Client: The target is a pentatricopeptide repeat-containing protein from fabids.

Target sequence: MTMTQNLFGCSPIGQLAEAVKVLNGMGGAGCIPDFNSYGIVIGAISRARKTAEAVDLMKQMVVKYGLTPGQGTLVKLFAALRANREIWKAVEMIELLEKEGHSVEFESYEAVIEGCLEKHEYVLAGKVAMGMTERGFIPYIKSRQKIIEGLASIGEWKIACAVRQRFTSLKS

Starting binder: QEREAVEKLFRQALELFQAGDGPAAEALFREMLKINSLEAFRIFEKNADDNPELWDFFEKVLIEQ

Folding the sequences together gives this model.
């Protein structure tokens, strides 16, 4: 196991802060942390719901070092953002990852959509759904129905119709 | 009960639309929206795959509301 894997399963807040310091220290010593080390630390911090630190480390991983995040790590981060009701930050993270050339998988898109729907953020849910279709994914039928009906329920008729048209154009 | 009323108007509007009476069908579409706009949307969406021209017509009415 790498030096950062010794921190796996730690619960105390002080131990999570030390994991973050170890990652930063590796950079300061001229070592570029690998994606496994980022994945373990981001996963642990996400499980502790420390989403601000997890987002900062993900940005460091992706933007500063150009590392590709594991999909399991992304799923954990998005689950934590959803649990903290920080869905706007989750959408911004999708946009950042895509801007930097990294793929976001179906499970992560659906988790963010579900979080948007839980907060009744139907315009945001529609935005995520439109973006995932550009990557070749189609949301679950239930998600599609909820997005369109939610948009209709708040009078966003133009968006509801545009989203429906997008889904219809891709089914055949 | 609003759902039943909207469904009845939908059937009448569909018949008028298929008969080529767009203005009469549009009047019924607008009545459905006044009764319950979400239920109107639901029934048109449910029937849209089988009636794409009807959906396009309804979409125009809906957006103008």
């Amino acid at each position: 196991m790498t030096m950062t894997q010794n921190l796996f399963g730690c619960s105390p807040i002080g131990q999570l802060a030390e994991a973050v310091k170890v990652l930063n220290g590796m950079g300061g010593a001229g070592c570029i942390p690998d994606f496994n080390s980022y994945g373990i630390v981001i996963g642990a911090i996400s499980r502790a719901r420390k989403t601000a630190e997890a987002v900062d480390l993900m940005k460091q991983m992706v933007v500063k070092y150009g590392l590709t995040p594991g999909q399991g790590t992304l799923v954990k981060l998005f689950a934590a953002l959803r649990a903290n009701r920080e869905i706007w930050k989750a959408v911004e993270m999708i946009e950042l990852l895509e801007k930097e050339g990294h793929s976001v998988e179906f499970e992560s898109y659906e988790a963010v959509i579900e979080g948007c729907l839980e907060k009744h953020e139907y315009v945001l849910a529609g935005k995520v759904a439109m973006g995932m279709t550009e990557r070749g994914f189609i949301p679950y039928i239930k998600s599609r129905q909820k997005i369109i009906e939610g948009l209709a329920s708040i009078g966003e008729w133009k968006i509801a119709c545009a989203v429906r048209q997008r889904f219809t154009s891709l089914k055949s | 009960q609003e759902r039943e009323a909207v469904e009845k108007l939908f059937r009448q509007a569909l018949e008028l639309f298929q008969a080529g009476d767009g203005p009469a069908a549009e009047a019924l579409f607008r009545e459905m929206l006044k009764i319950n706009s979400l239920e109107a949307f639901r029934i048109f969406e449910k029937n849209a795959d089988d009636n794409p021209e009807l959906w396009d017509f309804f979409e125009k009415v809906l957006i103008e509301q």

Consultant: Every structure and effect on binding here is a computed prediction, presumably reasonable but not measured.

Client: Might the binder's F41M variant be expected to bind more poorly?

Consultant: Yes, poorer binding is expected. In the starting design, our baseline, F41 on helix 3 rests against target I148, A152, W157 and A160. With methionine, the binder has no reliable placement. That hydrophobic patch may need a broad, rigid ring.

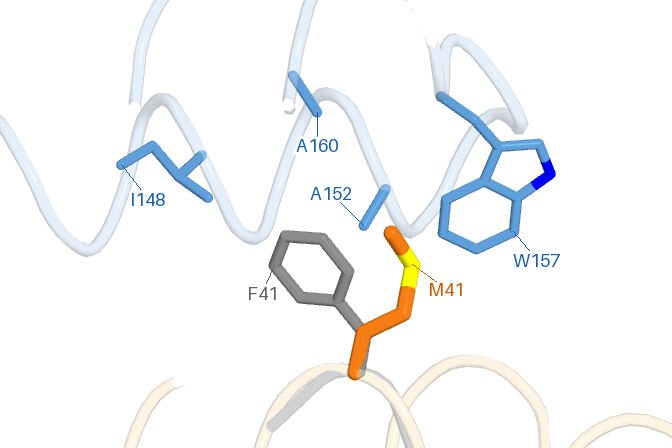
F41M overlaid on the earlier pose, with the old side chain gray, the new one orange and target I148, A152, W157 and A160 blue. Here and below, any dashes link polar atoms that lie close in one sampled model; the description keeps to bonds found in a majority of the models.

Client: What happens to binding with F44M, W55F, L62I and I63N together?

Consultant: It likely goes down. On binder helix 4, W55 meets target C161 and R164, L62 meets target W157, and I63 meets target K158; F44 makes no lasting contact. The variant's docking is uncertain, and no single mutation can be blamed.

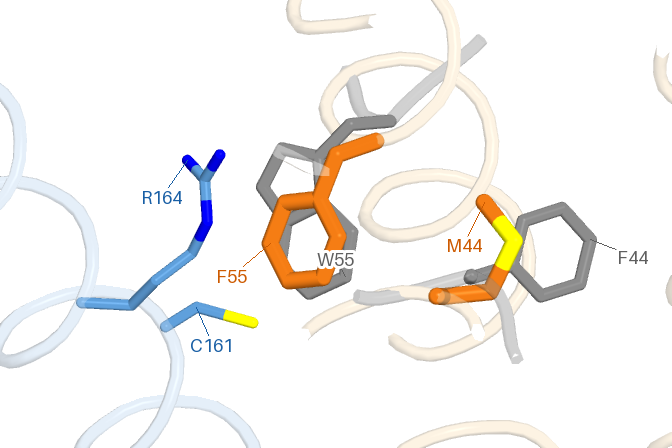
W55F and F44M with target C161 and R164.

Client: Could W55F alone weaken the interaction?

Consultant: Yes, it likely does. The smaller ring may cover target C161 and R164 less well in this baseline, though no dependable complex emerges to show it.

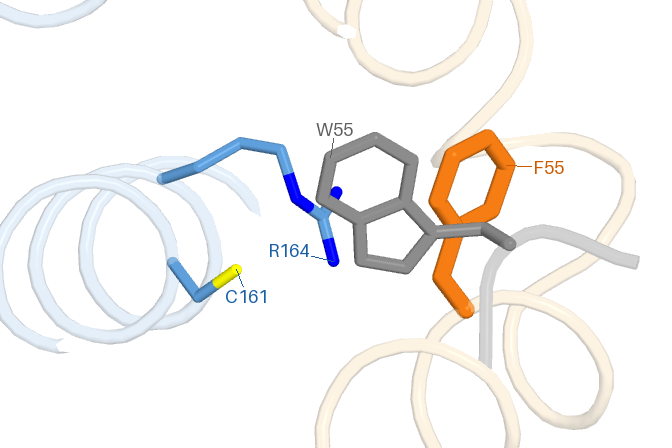
W55F with target C161 and R164.

Client: Would the A48Q design outcompete the baseline?

Consultant: No, plausibly it would lose. A48 on helix 3 only grazes target R164, and glutamine leaves the binding mode unresolved. A longer side chain may crowd that spot.

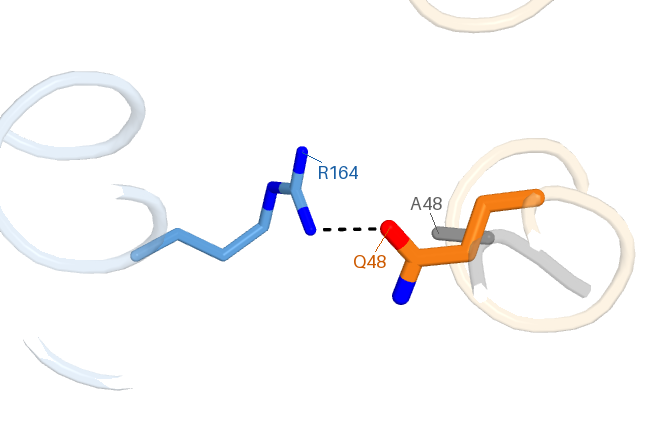
A48Q with target R164.

Client: Might a design with S37F, L38D, F41S and I63Q bind more poorly?

Consultant: Yes, weaker binding is predicted. In the baseline, S37 touches target W157, L38 target A152 and I63 target K158, while F41 covers the hydrophobic patch. The variant finds no convincing fit. Polar replacements for L38 and F41 are plausible culprits, but neither is isolated.

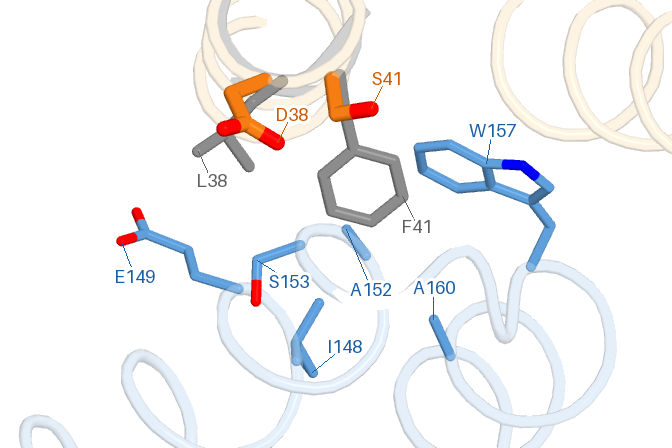
F41S and L38D overlaid on the earlier pose, with target I148, E149, A152, S153, W157 and A160.

Client: What happens to binding with L62K?

Consultant: It likely drops. Binder L62 lies against target W157, and with lysine the complex becomes uncertain. A charged group probably suits that ring face less well than leucine's branched hydrocarbon.

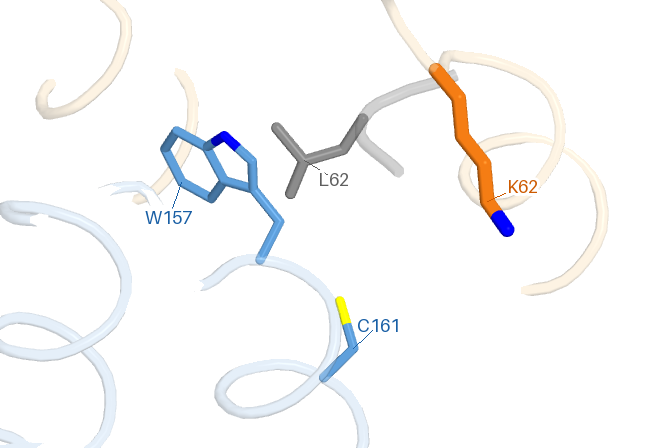
L62K overlaid on the earlier pose, with target W157 and C161.

Client: Could E45D, E59A, L62I and I63N together weaken the interaction?

Consultant: Yes, they likely weaken it. Binder E45 sits near the like-charged target E149, E59 lies against target C161, and L62 and I63 meet target W157 and K158. The variant cannot be placed with confidence, so its contacts offer no explanation.

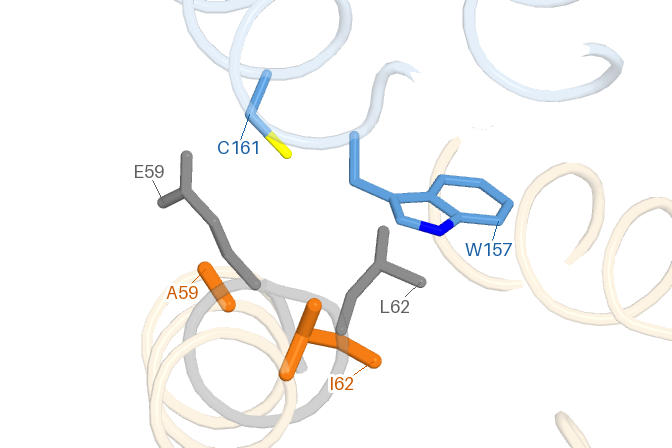
L62I and E59A overlaid on the earlier pose, with target W157 and C161.

Client: Would E59S outcompete the baseline?

Consultant: Yes, plausibly by a wide margin. Glutamate presses against target C161, whereas serine only brushes it. Meanwhile, binder I63 reaches C161 and binder E45 gains a salt bridge to target R164. Removing a long, charged side chain may let helix 4 settle better. Alanine is small too, but its effect is obscured by the mutations accompanying it. E59S joins the baseline.

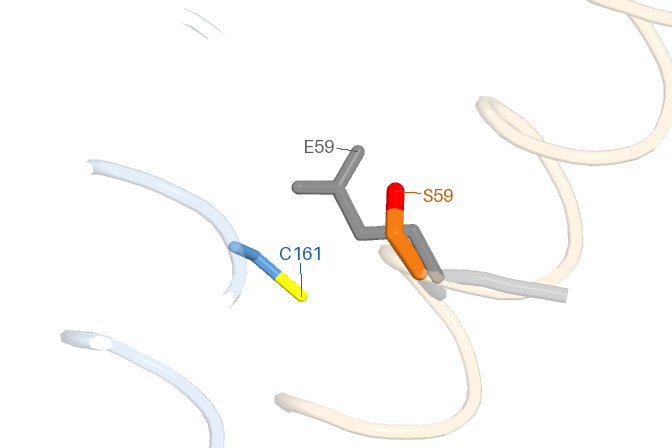
E59S with target C161.

Client: Might adding S37K make binding poorer?

Consultant: No, the design should bind better. Both serine and lysine contact target W157 from helix 3, so the contacts alone don't explain the gain. Lysine's longer chain may cover more of the ring. S37K is carried forward.

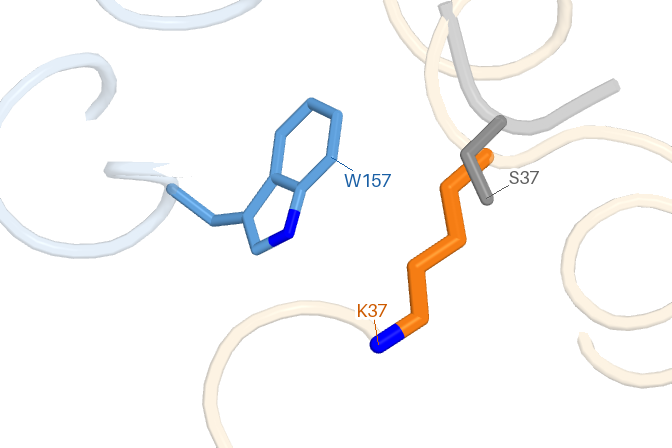
S37K with target W157.

Client: What happens to binding with V6I, N51Y, W55F and I63N?

Consultant: It likely goes up, and all four enter the baseline. Binder positions 6, in helix 1, and 51, in a loop, make no lasting target contact before or after. F55 keeps target C161 and R164 and adds Q165. N63 gives up target C161 but touches W157 and K158, hydrogen bonding to the K158 backbone.

Elsewhere, binder F41 gains target C161, A48 rests on target R164, and D49 hydrogen bonds to target T168, while L38 loses target S153. No one mutation earns the credit. W55F alone is unfavorable in the starting design, so its surroundings may matter.

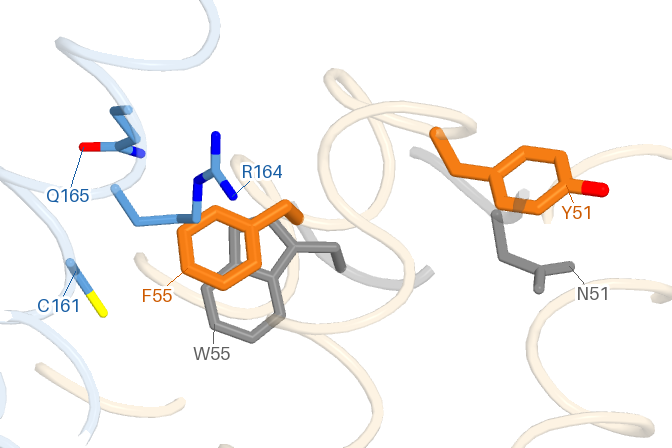
W55F and N51Y with target C161, R164 and Q165.

Client: Could R42D weaken the interaction?

Consultant: Yes, it likely weakens it greatly. R42 on helix 3 forms a salt bridge with target E149. Aspartate would replace that attraction with repulsion, which may be why no clear binding mode remains.

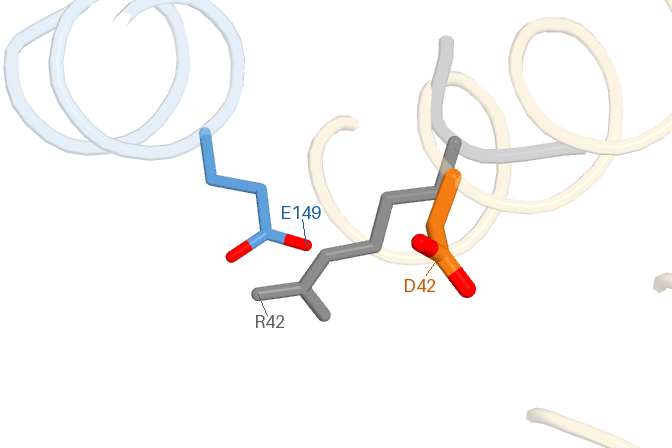
R42D with target E149.

Client: Would a design with L38M, E45Y, S59Y and N63V outcompete the baseline?

Consultant: No, plausibly it would lose badly. In the baseline, L38 meets target A152 and W157, E45 meets target I148 and R164, and S59 now rests on target C161. Tyrosine cannot keep E45's salt bridge, and valine lacks N63's hydrogen-bonding amide. The variant's placement is unreliable, and these effects cannot be separated.

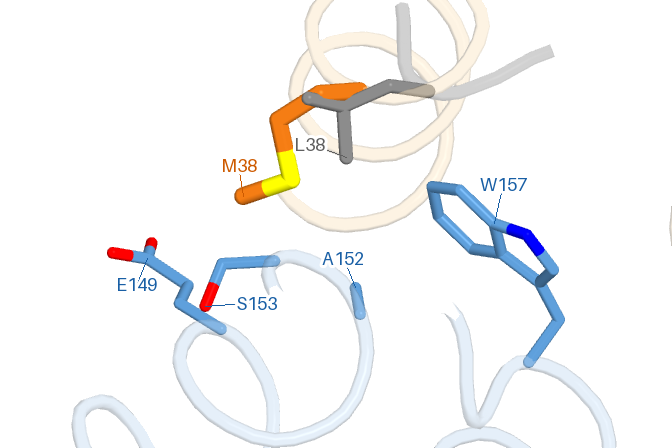
L38M with target E149, A152, S153 and W157.

Client: Might S59Y alone be expected to bind more poorly?

Consultant: Yes, far poorer binding is expected. Serine fits against target C161, while tyrosine yields no trustworthy complex. Together with the E59S result, this suggests there is little room here.

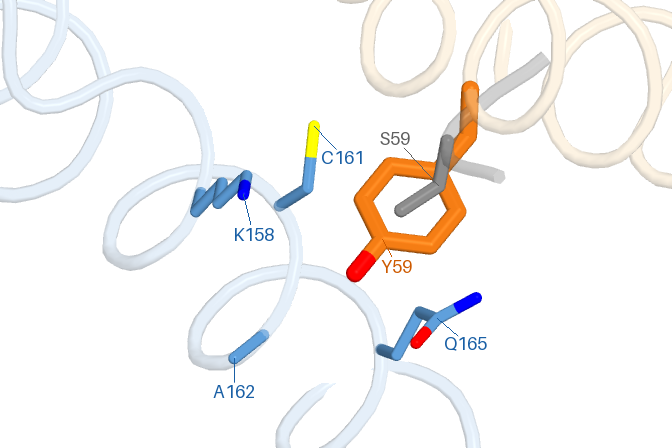
S59Y with target K158, C161, A162 and Q165.

Client: What happens to binding with F55Y?

Consultant: It likely falls sharply. Tyrosine keeps target R164 but loses C161 and Q165. Binder F41 also loses target C161, A48 loses target R164, and D49 loses its hydrogen bond to target T168. The added hydroxyl may fit poorly and shift the neighboring interface.

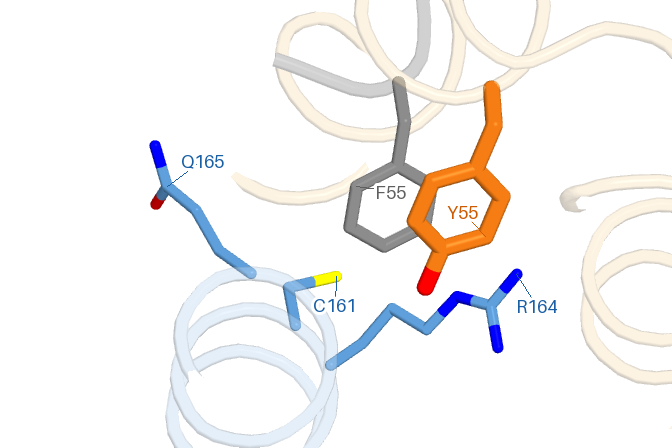
F55Y with target C161, R164 and Q165.

Client: Could N63E weaken the interaction?

Consultant: Yes, likely by a lot. Glutamate still touches target K158 but loses the backbone hydrogen bond and the contact with target W157. A new hydrogen bond from binder S59 to target Q165 apparently doesn't compensate. Asparagine's side chain can donate a hydrogen bond and glutamate's cannot, which may matter more than offering lysine an opposite charge.

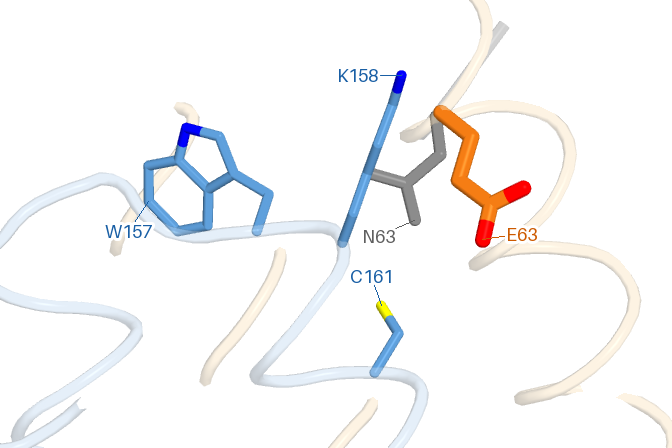
N63E with target W157, K158 and C161.

Client: Would L62I outcompete the baseline?

Consultant: Plausibly not; they look evenly matched. Both side chains are hydrophobic, alike in size and in contact with target W157. The baseline keeps L62.

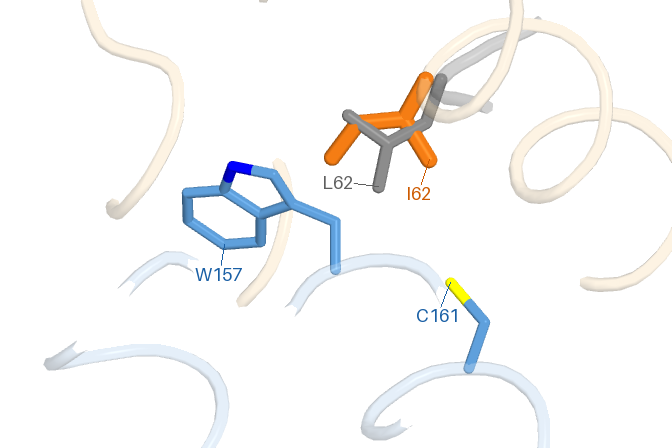
L62I with target W157 and C161.

Client: Which design comes out best overall?

Consultant: The one carrying V6I, S37K, N51Y, W55F, E59S and I63N. It is predicted to bind far better than the start, with a confidently modelled interface.

Its sequence: QEREAIEKLFRQALELFQAGDGPAAEALFREMLKINKLEAFRIFEKNADDYPELFDFFSKVLNEQ

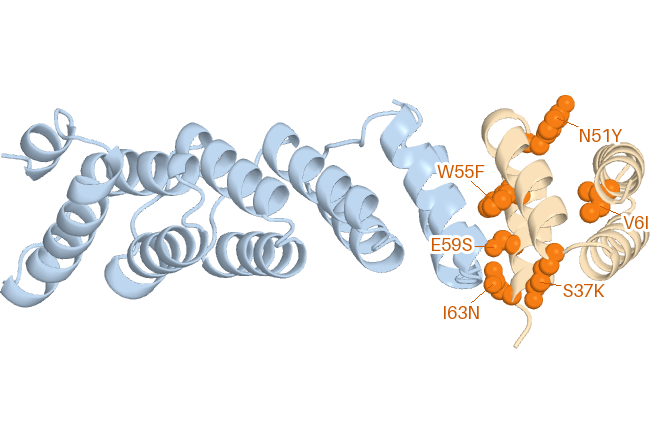
The final complex, with the target pale blue, the binder pale orange and side chains that differ from the start as orange spheres.

Client: What does this target want from a binder?

Consultant: The predictions favor hydrophobic cover from binder helices 3 and 4. F41 spreads its ring across target I148, A152, W157, A160 and C161. Binder L38, K37 and either leucine or isoleucine at 62 also meet target W157. Beside target C161, they favor a small serine at 59 and, in the final setting, phenylalanine at 55.

Around that core they favor matched polar partners. Binder R42 pairs with target E149, and binder E45 and D49 with target R164. Hydrogen bonds run from D49 to target T168, D56 to target Q165, and N63 to the target's K158 backbone.

In the binder, they disfavor losing the ring at 41, reversing the charge at 42, glutamine at 48, tyrosine at 55, bulk at 59, lysine at 62 and glutamate at 63.